Engineer: The target is a phage tail assembly chaperone protein from an uncultured Caudovirales phage, with a phenylalanine just before its C-terminal residue. How does our 83-residue minibinder meet it?

Target sequence: MNIIFGKENIKQDNKYIVLELDTIRFQPTNKKVTAYCVVEQVPILDMPKVDSMRSLHENLLINYRKRDWNFCEQALEHLQGFWGSELDTYYSDLRTRIETYQEKAPEGEWDGCIEKSLSFT

Starting binder: GPFLVFKNGAEENAPIFFTIFSFIMGAKLKKEPIIVDGKRVFEFETKAGKTYIFVVSKNGIYKYDKKDFKSEEEIKKAAKEIN

Analyst: That is target F120, which binder P15, F18, S22 and F44 surround. The binder's first helix also lies against target I3, F5, I24 and F26, while its sheet and a loop reach the target's N terminus, E86 and D93. Every structure here, and the effect of every edit, is inferred from computer prediction rather than measured.

Engineer: The first mutant has F3R, I16L, T46N and K63I. Binder F3 rests on target N2, V38 and E40, and I16 on target F26 and L118. T46 grazes target E86, and K63 hydrogen-bonds to target N2 and the M1 backbone. Could these edits weaken the interaction?

Analyst: Yes, they are predicted to weaken it greatly. R3 forms a salt bridge with target E40 and L16 adds target V33, but R3 leaves V38, N46 has no stable partner and I63 loses the hydrogen bonds. Those losses may outweigh the gains, though no edit is isolated.

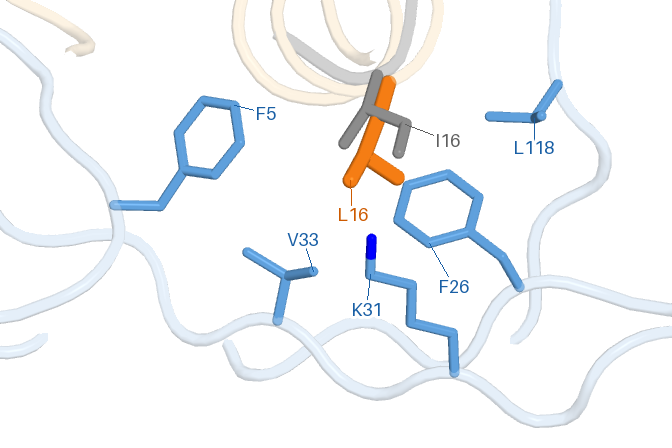
Binder I16L near target F26, V33 and L118, with the old side chain gray, the new one orange and target residues blue. Here and below, any dashes link polar atoms that lie close in one sampled model; the text follows the consensus of the predictions, so the two can differ.

Engineer: Would K63Y alone, replacing the lysine bonded to target M1 and N2, damage the interface?

Analyst: No, predicted binding holds, and the start remains the running best. Y63 gives up the M1 bond but hydrogen-bonds to N2 and packs against it, so a positive charge seems unnecessary here.

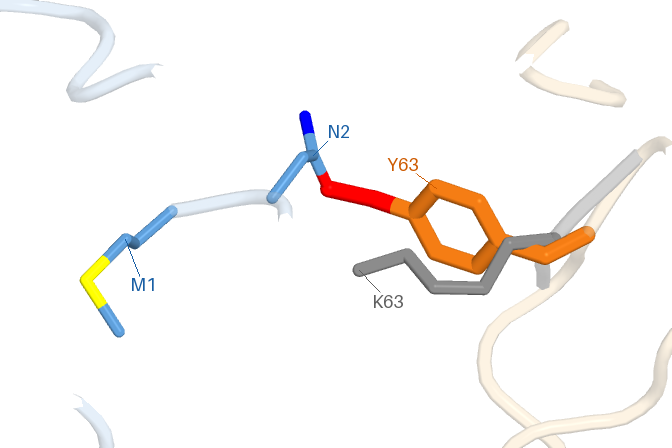
Binder K63Y beside target M1 and N2.

Engineer: Binder I20 sits among target F5, I24, F26 and V33. Does I20V undermine what the running best does well?

Analyst: No, it is predicted to keep pace, without displacing it. The shorter valine loses V33 but still meets the rest of that hydrophobic patch, which apparently suffices.

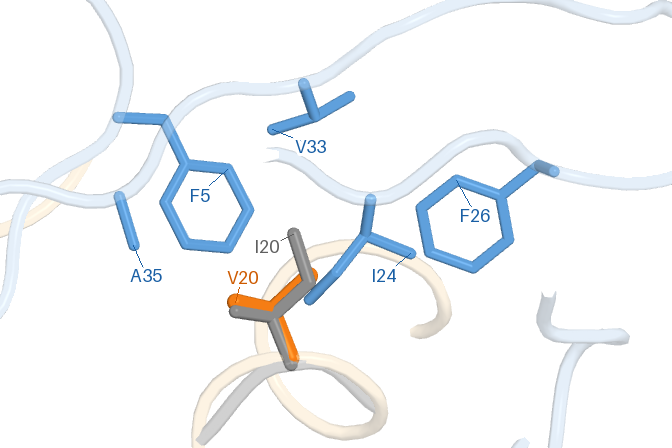
Binder I20V among target F5, I24, F26 and V33.

Engineer: Binder T19 packs against target F26, L118 and S119 and hydrogen-bonds to the S119 backbone, while binder I24 touches target L21. True or false: T19I with I24L would cost some binding.

Analyst: True, the prediction is weaker binding. I19 has no hydroxyl for that bond and only skims the target, and L24 shifts to target D22. Binder F18 and S22 also lose target F120. A loosened hold on the target's tail is a plausible cause, though either edit could contribute.

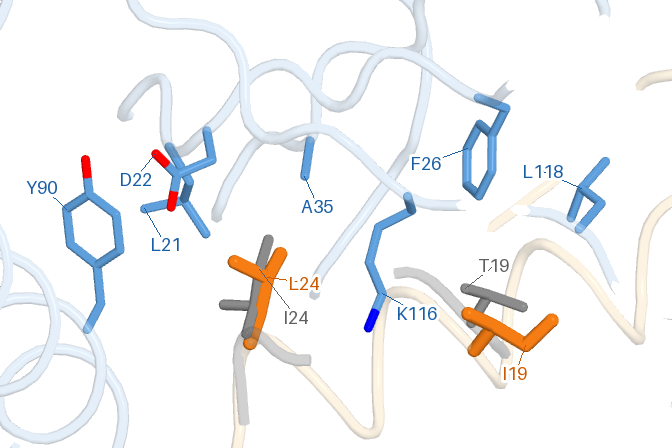
Binder T19I and I24L with target L21, D22, F26 and L118.

Engineer: Binder F17, in the first helix, packs against target F5. Does F17Y favour binding or disfavour it?

Analyst: It favours it in the prediction, and this mutant becomes the running best. Y17 keeps F5, adds packing on target I3 and hydrogen-bonds to the I3 backbone. The likely advantage is that tyrosine retains the ring while its hydroxyl satisfies a backbone group beside the hydrophobic patch.

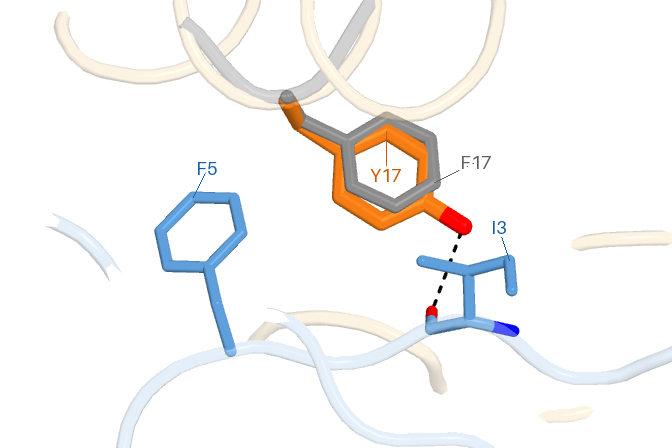
Binder F17Y beside target I3 and F5.

Engineer: Binder I16 now touches target F5, F26 and L118. Will I16R let the binder engage more strongly?

Analyst: No, the expected strength is about the same, so the edit is not kept. R16 loses F5, retains F26 and L118, and reaches target K31. Its long aliphatic stem probably supplies the packing, while the nearby like charge of K31 may limit any gain.

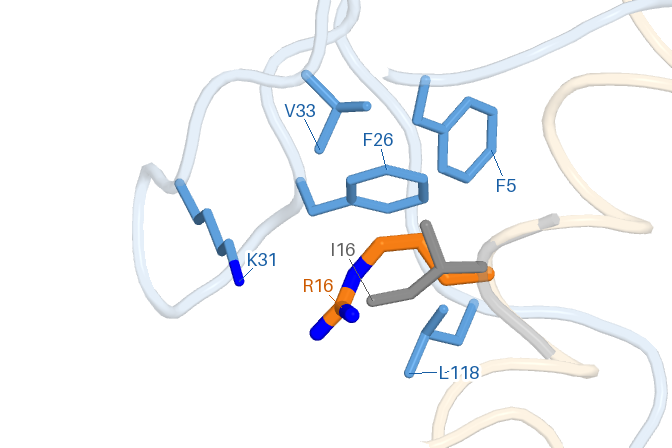
Binder I16R near target F26, K31 and L118.

Engineer: Take F23W, F44N, K47M and A48G. Binder F23 lies on target I114 and K116, and F44 on target F120. K47 touches target T89 and pairs with D93, and A48 brushes target S85, E86 and T89. Could this set weaken the interaction?

Analyst: Yes, the predicted loss is large. The mutant cannot be placed confidently on the target, so there are no new contacts to read. Removing an aromatic partner of F120 and the charge facing D93 could both hurt, as could the bulkier tryptophan or the flexible glycine.

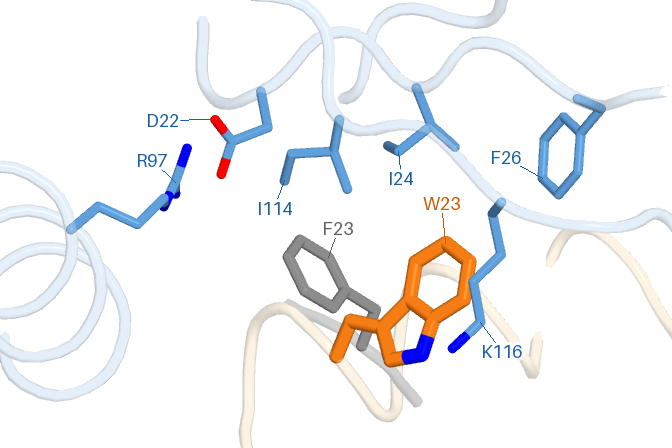
Binder F23W near target I24, I114 and K116.

Engineer: Binder M25 packs against target M1, I3 and E86, and A48 lightly touches the target helix around E86. Would M25H with A48T damage the interface?

Analyst: Yes, predicted binding suffers. H25 keeps the same neighbours and T48 just grazes target T89, while binder F21 loses target I3 and binder Y52 loses its bond to the target M1 backbone. A rigid, polar ring may fit there less well than methionine, but the edits are not separated.

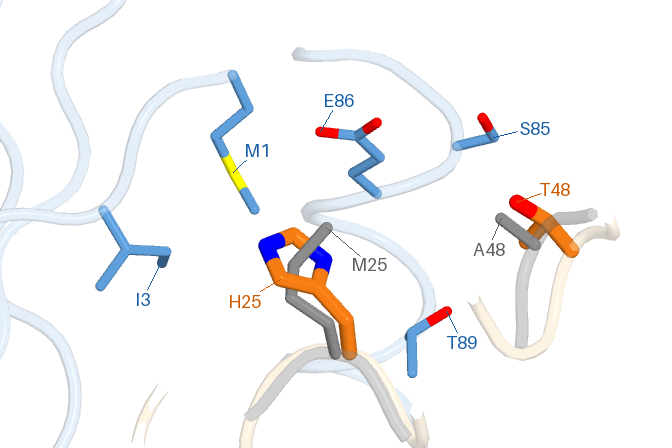
Binder M25H and A48T with target M1, I3, E86 and T89.

Engineer: Consider F6Y, Y17F, F23L and K50E. Binder F6 touches target F5, Y17 bonds to target I3, F23 covers target I114 and K116, and K50 forms a salt bridge with target E86. Does this undermine the running best?

Analyst: Yes, it is predicted to. Y6 adds target N9, but F17 loses the I3 bond, L23 keeps only I114, and E50 brings an acid near E86. Binder F18 and S22 also leave target F120. Y17F reverses an isolated gain, so it probably accounts for part of the decline.

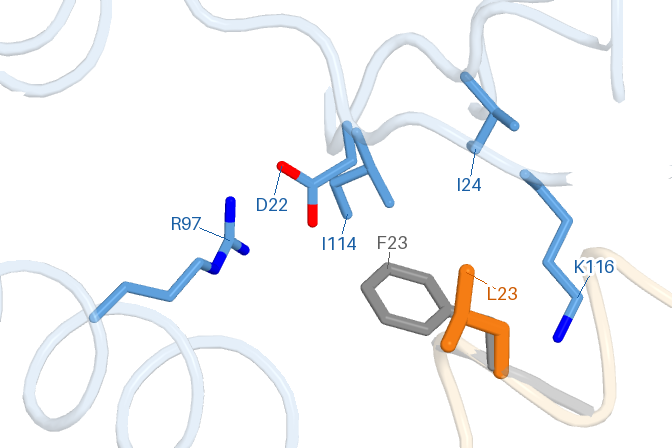
Binder F23L near target I114 and K116.

Engineer: Binder Y17 holds target I3 and F5, and loop residue L29 touches target F120. True or false: Y17M with L29W would cost binding.

Analyst: True, and the modelled cost is large. M17 keeps only F5. W29 still meets F120, but binder S22 no longer does. Losing the tyrosine's hydrogen bond probably matters, and tryptophan may also crowd the residues around F120.

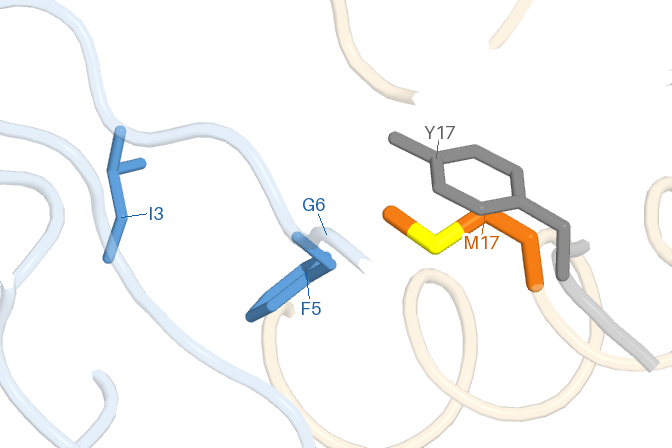
Binder Y17M beside target I3 and F5.

Engineer: Binder F44, on the third strand, packs against target F120. Does F44A favour binding or disfavour it?

Analyst: It disfavours it, according to the prediction. A44 makes no lasting target contact. Binder S22 also loses F120, P15 loses target T121, and T19 loses its bond to target S119. This single edit suggests that the ring helps seat the target's whole tail.

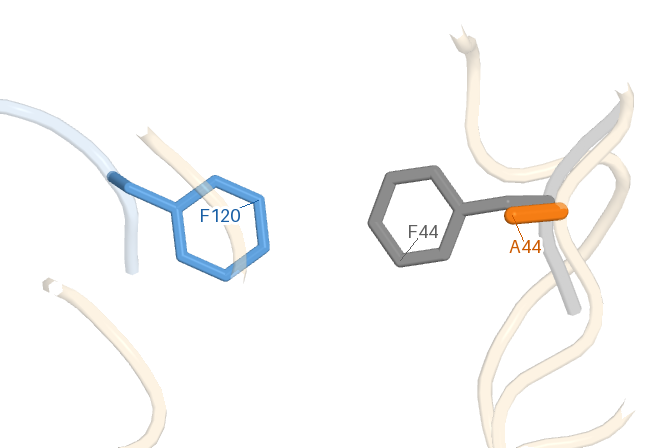
Binder F44A beside target F120.

Engineer: Binder F6 touches target F5, I24 touches target L21, M25 meets target M1, I3 and E86, and L29 meets target F120. Will F6W, I24G, M25L and L29I together give stronger engagement?

Analyst: No, it is predicted to be far weaker, with no reliable arrangement of the complex. Glycine removes a packing side chain and tends to destabilise helices, which makes I24G a suspect, but the other edits could share the blame.

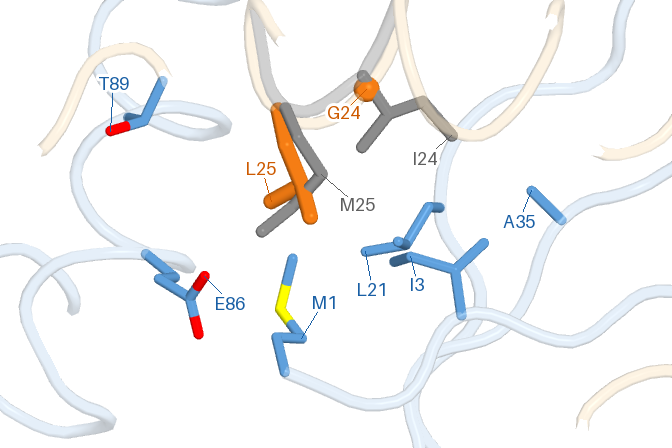
Binder M25L and I24G, laid onto the earlier design's pose, near target M1, I3, L21 and E86.

Engineer: Binder P15 lies against target L118, F120 and T121, and F21 against target I3. Could P15I with F21M weaken the interaction?

Analyst: Yes, markedly, in the prediction. M21 still touches I3, but I15 retains only F120. Binder T19 loses target F26 and its S119 bond, and S22 loses F120. A branched side chain at 15 may displace the tail, though F21M could also contribute.

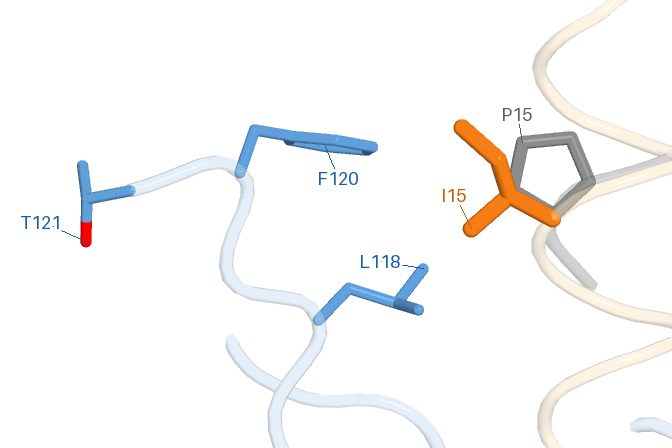
Binder P15I beside target L118, F120 and T121.

Engineer: Binder T46 skims target E86, and K63 bonds to target M1 and N2. Would T46N with K63M damage the interface?

Analyst: Yes, binding is expected to suffer. N46 still skims E86, while M63 packs on N2 without hydrogen bonds. Binder K47 loses target T89 and D93, and Y52 loses its bond to target M1. Position 63 may need a polar group, but both mutants lacking one also carry T46N.

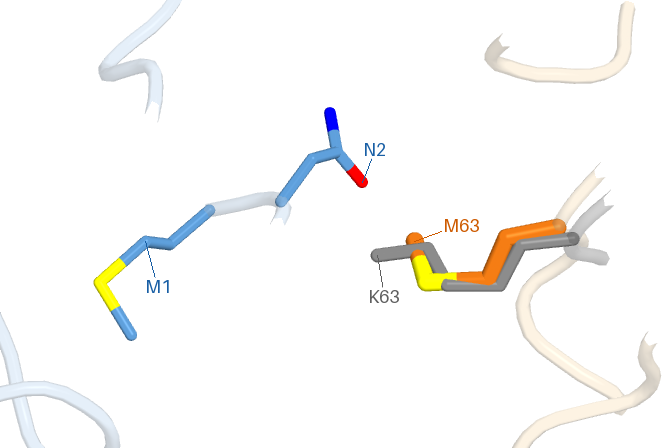
Binder K63M beside target M1 and N2.

Engineer: Binder K50, on the fourth strand, packs against target E86 and forms a salt bridge with it. Does K50F undermine the running best?

Analyst: No, it keeps pace in the prediction, and the running best stays. F50 packs against E86 with no charge pairing. The bridge therefore looks dispensable, or the ring's packing makes up for it.

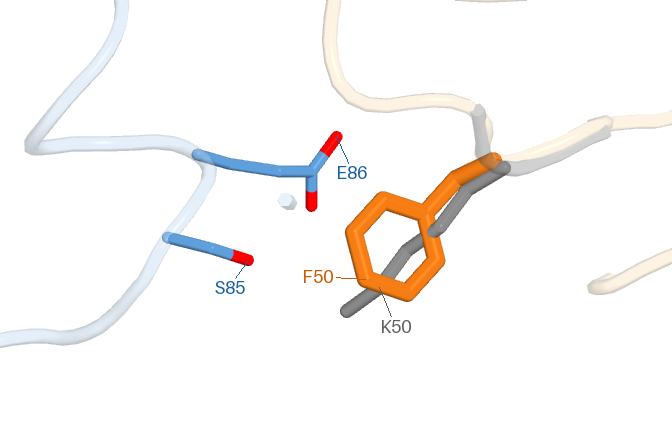
Binder K50F near target S85 and E86.

Engineer: Binder I20 contacts target F5, I24, F26 and V33, and M25 contacts target M1, I3 and E86. True or false: I20L with M25E would cost binding.

Analyst: True, a great deal of predicted binding is lost. L20 leaves F26, E25 leaves E86, and binder Y52 loses its bond to target M1 and its packing on E86. An acid between hydrophobic residues and another acid seems a poor fit, though leucine's different shape may matter too.

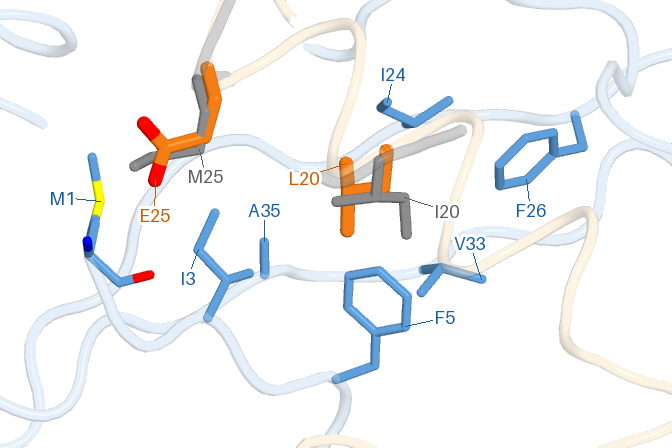
Binder I20L and M25E with target M1, I3, F5, I24 and F26.

Engineer: Binder F6 packs against target F5, while A48 hardly reaches target S85, E86 and T89. Do F6L and A48I favour binding or disfavour it?

Analyst: They are predicted to favour it, and both join Y17 in the running best. L6 keeps F5, and I48 now packs against S85, E86 and T89, although binder K63 loses its bond to target M1. Isoleucine plausibly fills space that alanine leaves open, but F6L may share the credit.

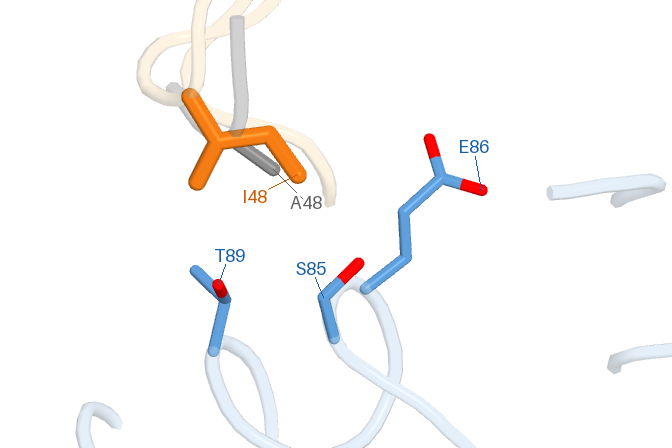
Binder A48I beside target S85, E86 and T89.

Engineer: Here are F3N, P15I, I16Y and I24Y. Binder F3 touches target N2 and V38, and P15 the target's tail. I16 meets target F5, F26, K31 and L118, and I24 meets target I3 and L21. Will these edits strengthen engagement?

Analyst: No, the modelled binding is much weaker. Y16 gains a hydrogen bond to target T29, and Y24 bonds to target D22 and reaches A35 and Y90. However, N3 loses V38, I15 loses T121, and binder K47 loses its bridge to target D93. The added contacts apparently fail to offset the disruption.

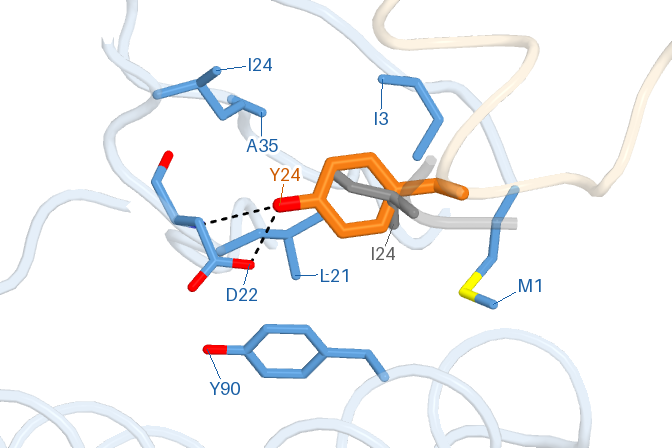
Binder I24Y near target L21, D22, A35 and Y90.

Engineer: Take P15G, I16R, S22D and K63Q. Binder P15 touches target L118, F120 and T121, and I16 target F5, F26, K31 and L118. S22 meets target F120, and K63 bonds to target N2. Could this combination weaken the interaction?

Analyst: Unlikely; the prediction is stronger binding, and all four edits are kept. G15 only brushes the tail, R16 lies along F26, K31 and L118, and D22 stays on F120. Q63 bonds to N2 and restores the bond to the target M1 backbone, and binder K50 regains its bridge with target E86. Those polar contacts may help, and glycine may give the tail room, but no one edit can be credited. I16R alone is neutral in the earlier design.

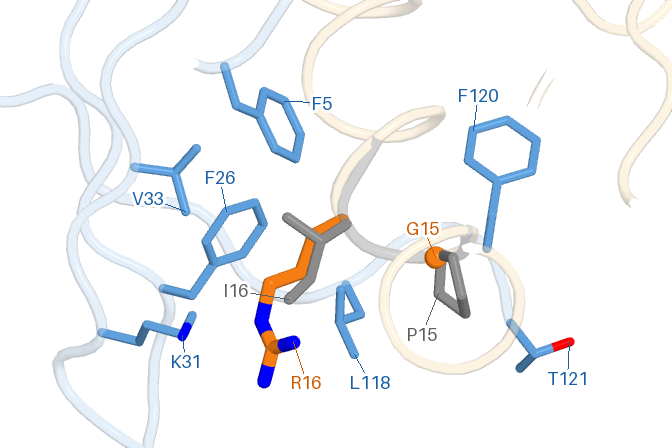
Binder I16R and P15G near target F26, K31, L118, F120 and T121.

Engineer: Which design is best overall?

Analyst: That one, carrying F6L, P15G, I16R, F17Y, S22D, A48I and K63Q. Its interface is predicted confidently, and its expected binding is far better than the start's.

Final binder: GPFLVLKNGAEENAGRYFTIFDFIMGAKLKKEPIIVDGKRVFEFETKIGKTYIFVVSKNGIYQYDKKDFKSEEEIKKAAKEIN

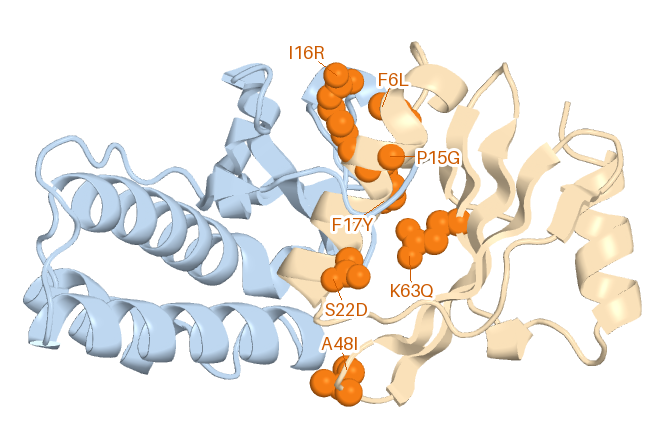
The whole final complex, with the target pale blue, the binder pale orange and side chains that differ from the start as orange spheres.

Engineer: What does this target want from a binder?

Analyst: The predictions favour a hydrophobic helix face with well-placed hydrogen bonds. The clearest preferences are tyrosine at binder 17, bonded to the target I3 backbone, and phenylalanine at 44, against target F120. Isoleucine or valine suits 20, facing target F5, I24 and F26.

Evidence from combined edits is less certain. It favours threonine at binder 19 for the target S119 backbone, hydrophobic side chains at 24 and 25, lysine at 47 for target D93, isoleucine at 48 against the target helix, and a hydrogen-bonding residue at 63 for target N2. Binder 16 tolerates arginine, and 50 tolerates phenylalanine.

The predictions disfavour alanine at binder 44 and, more tentatively, isoleucine at 15, acids at 25 or 50 near target E86, and changes that draw the binder away from F120.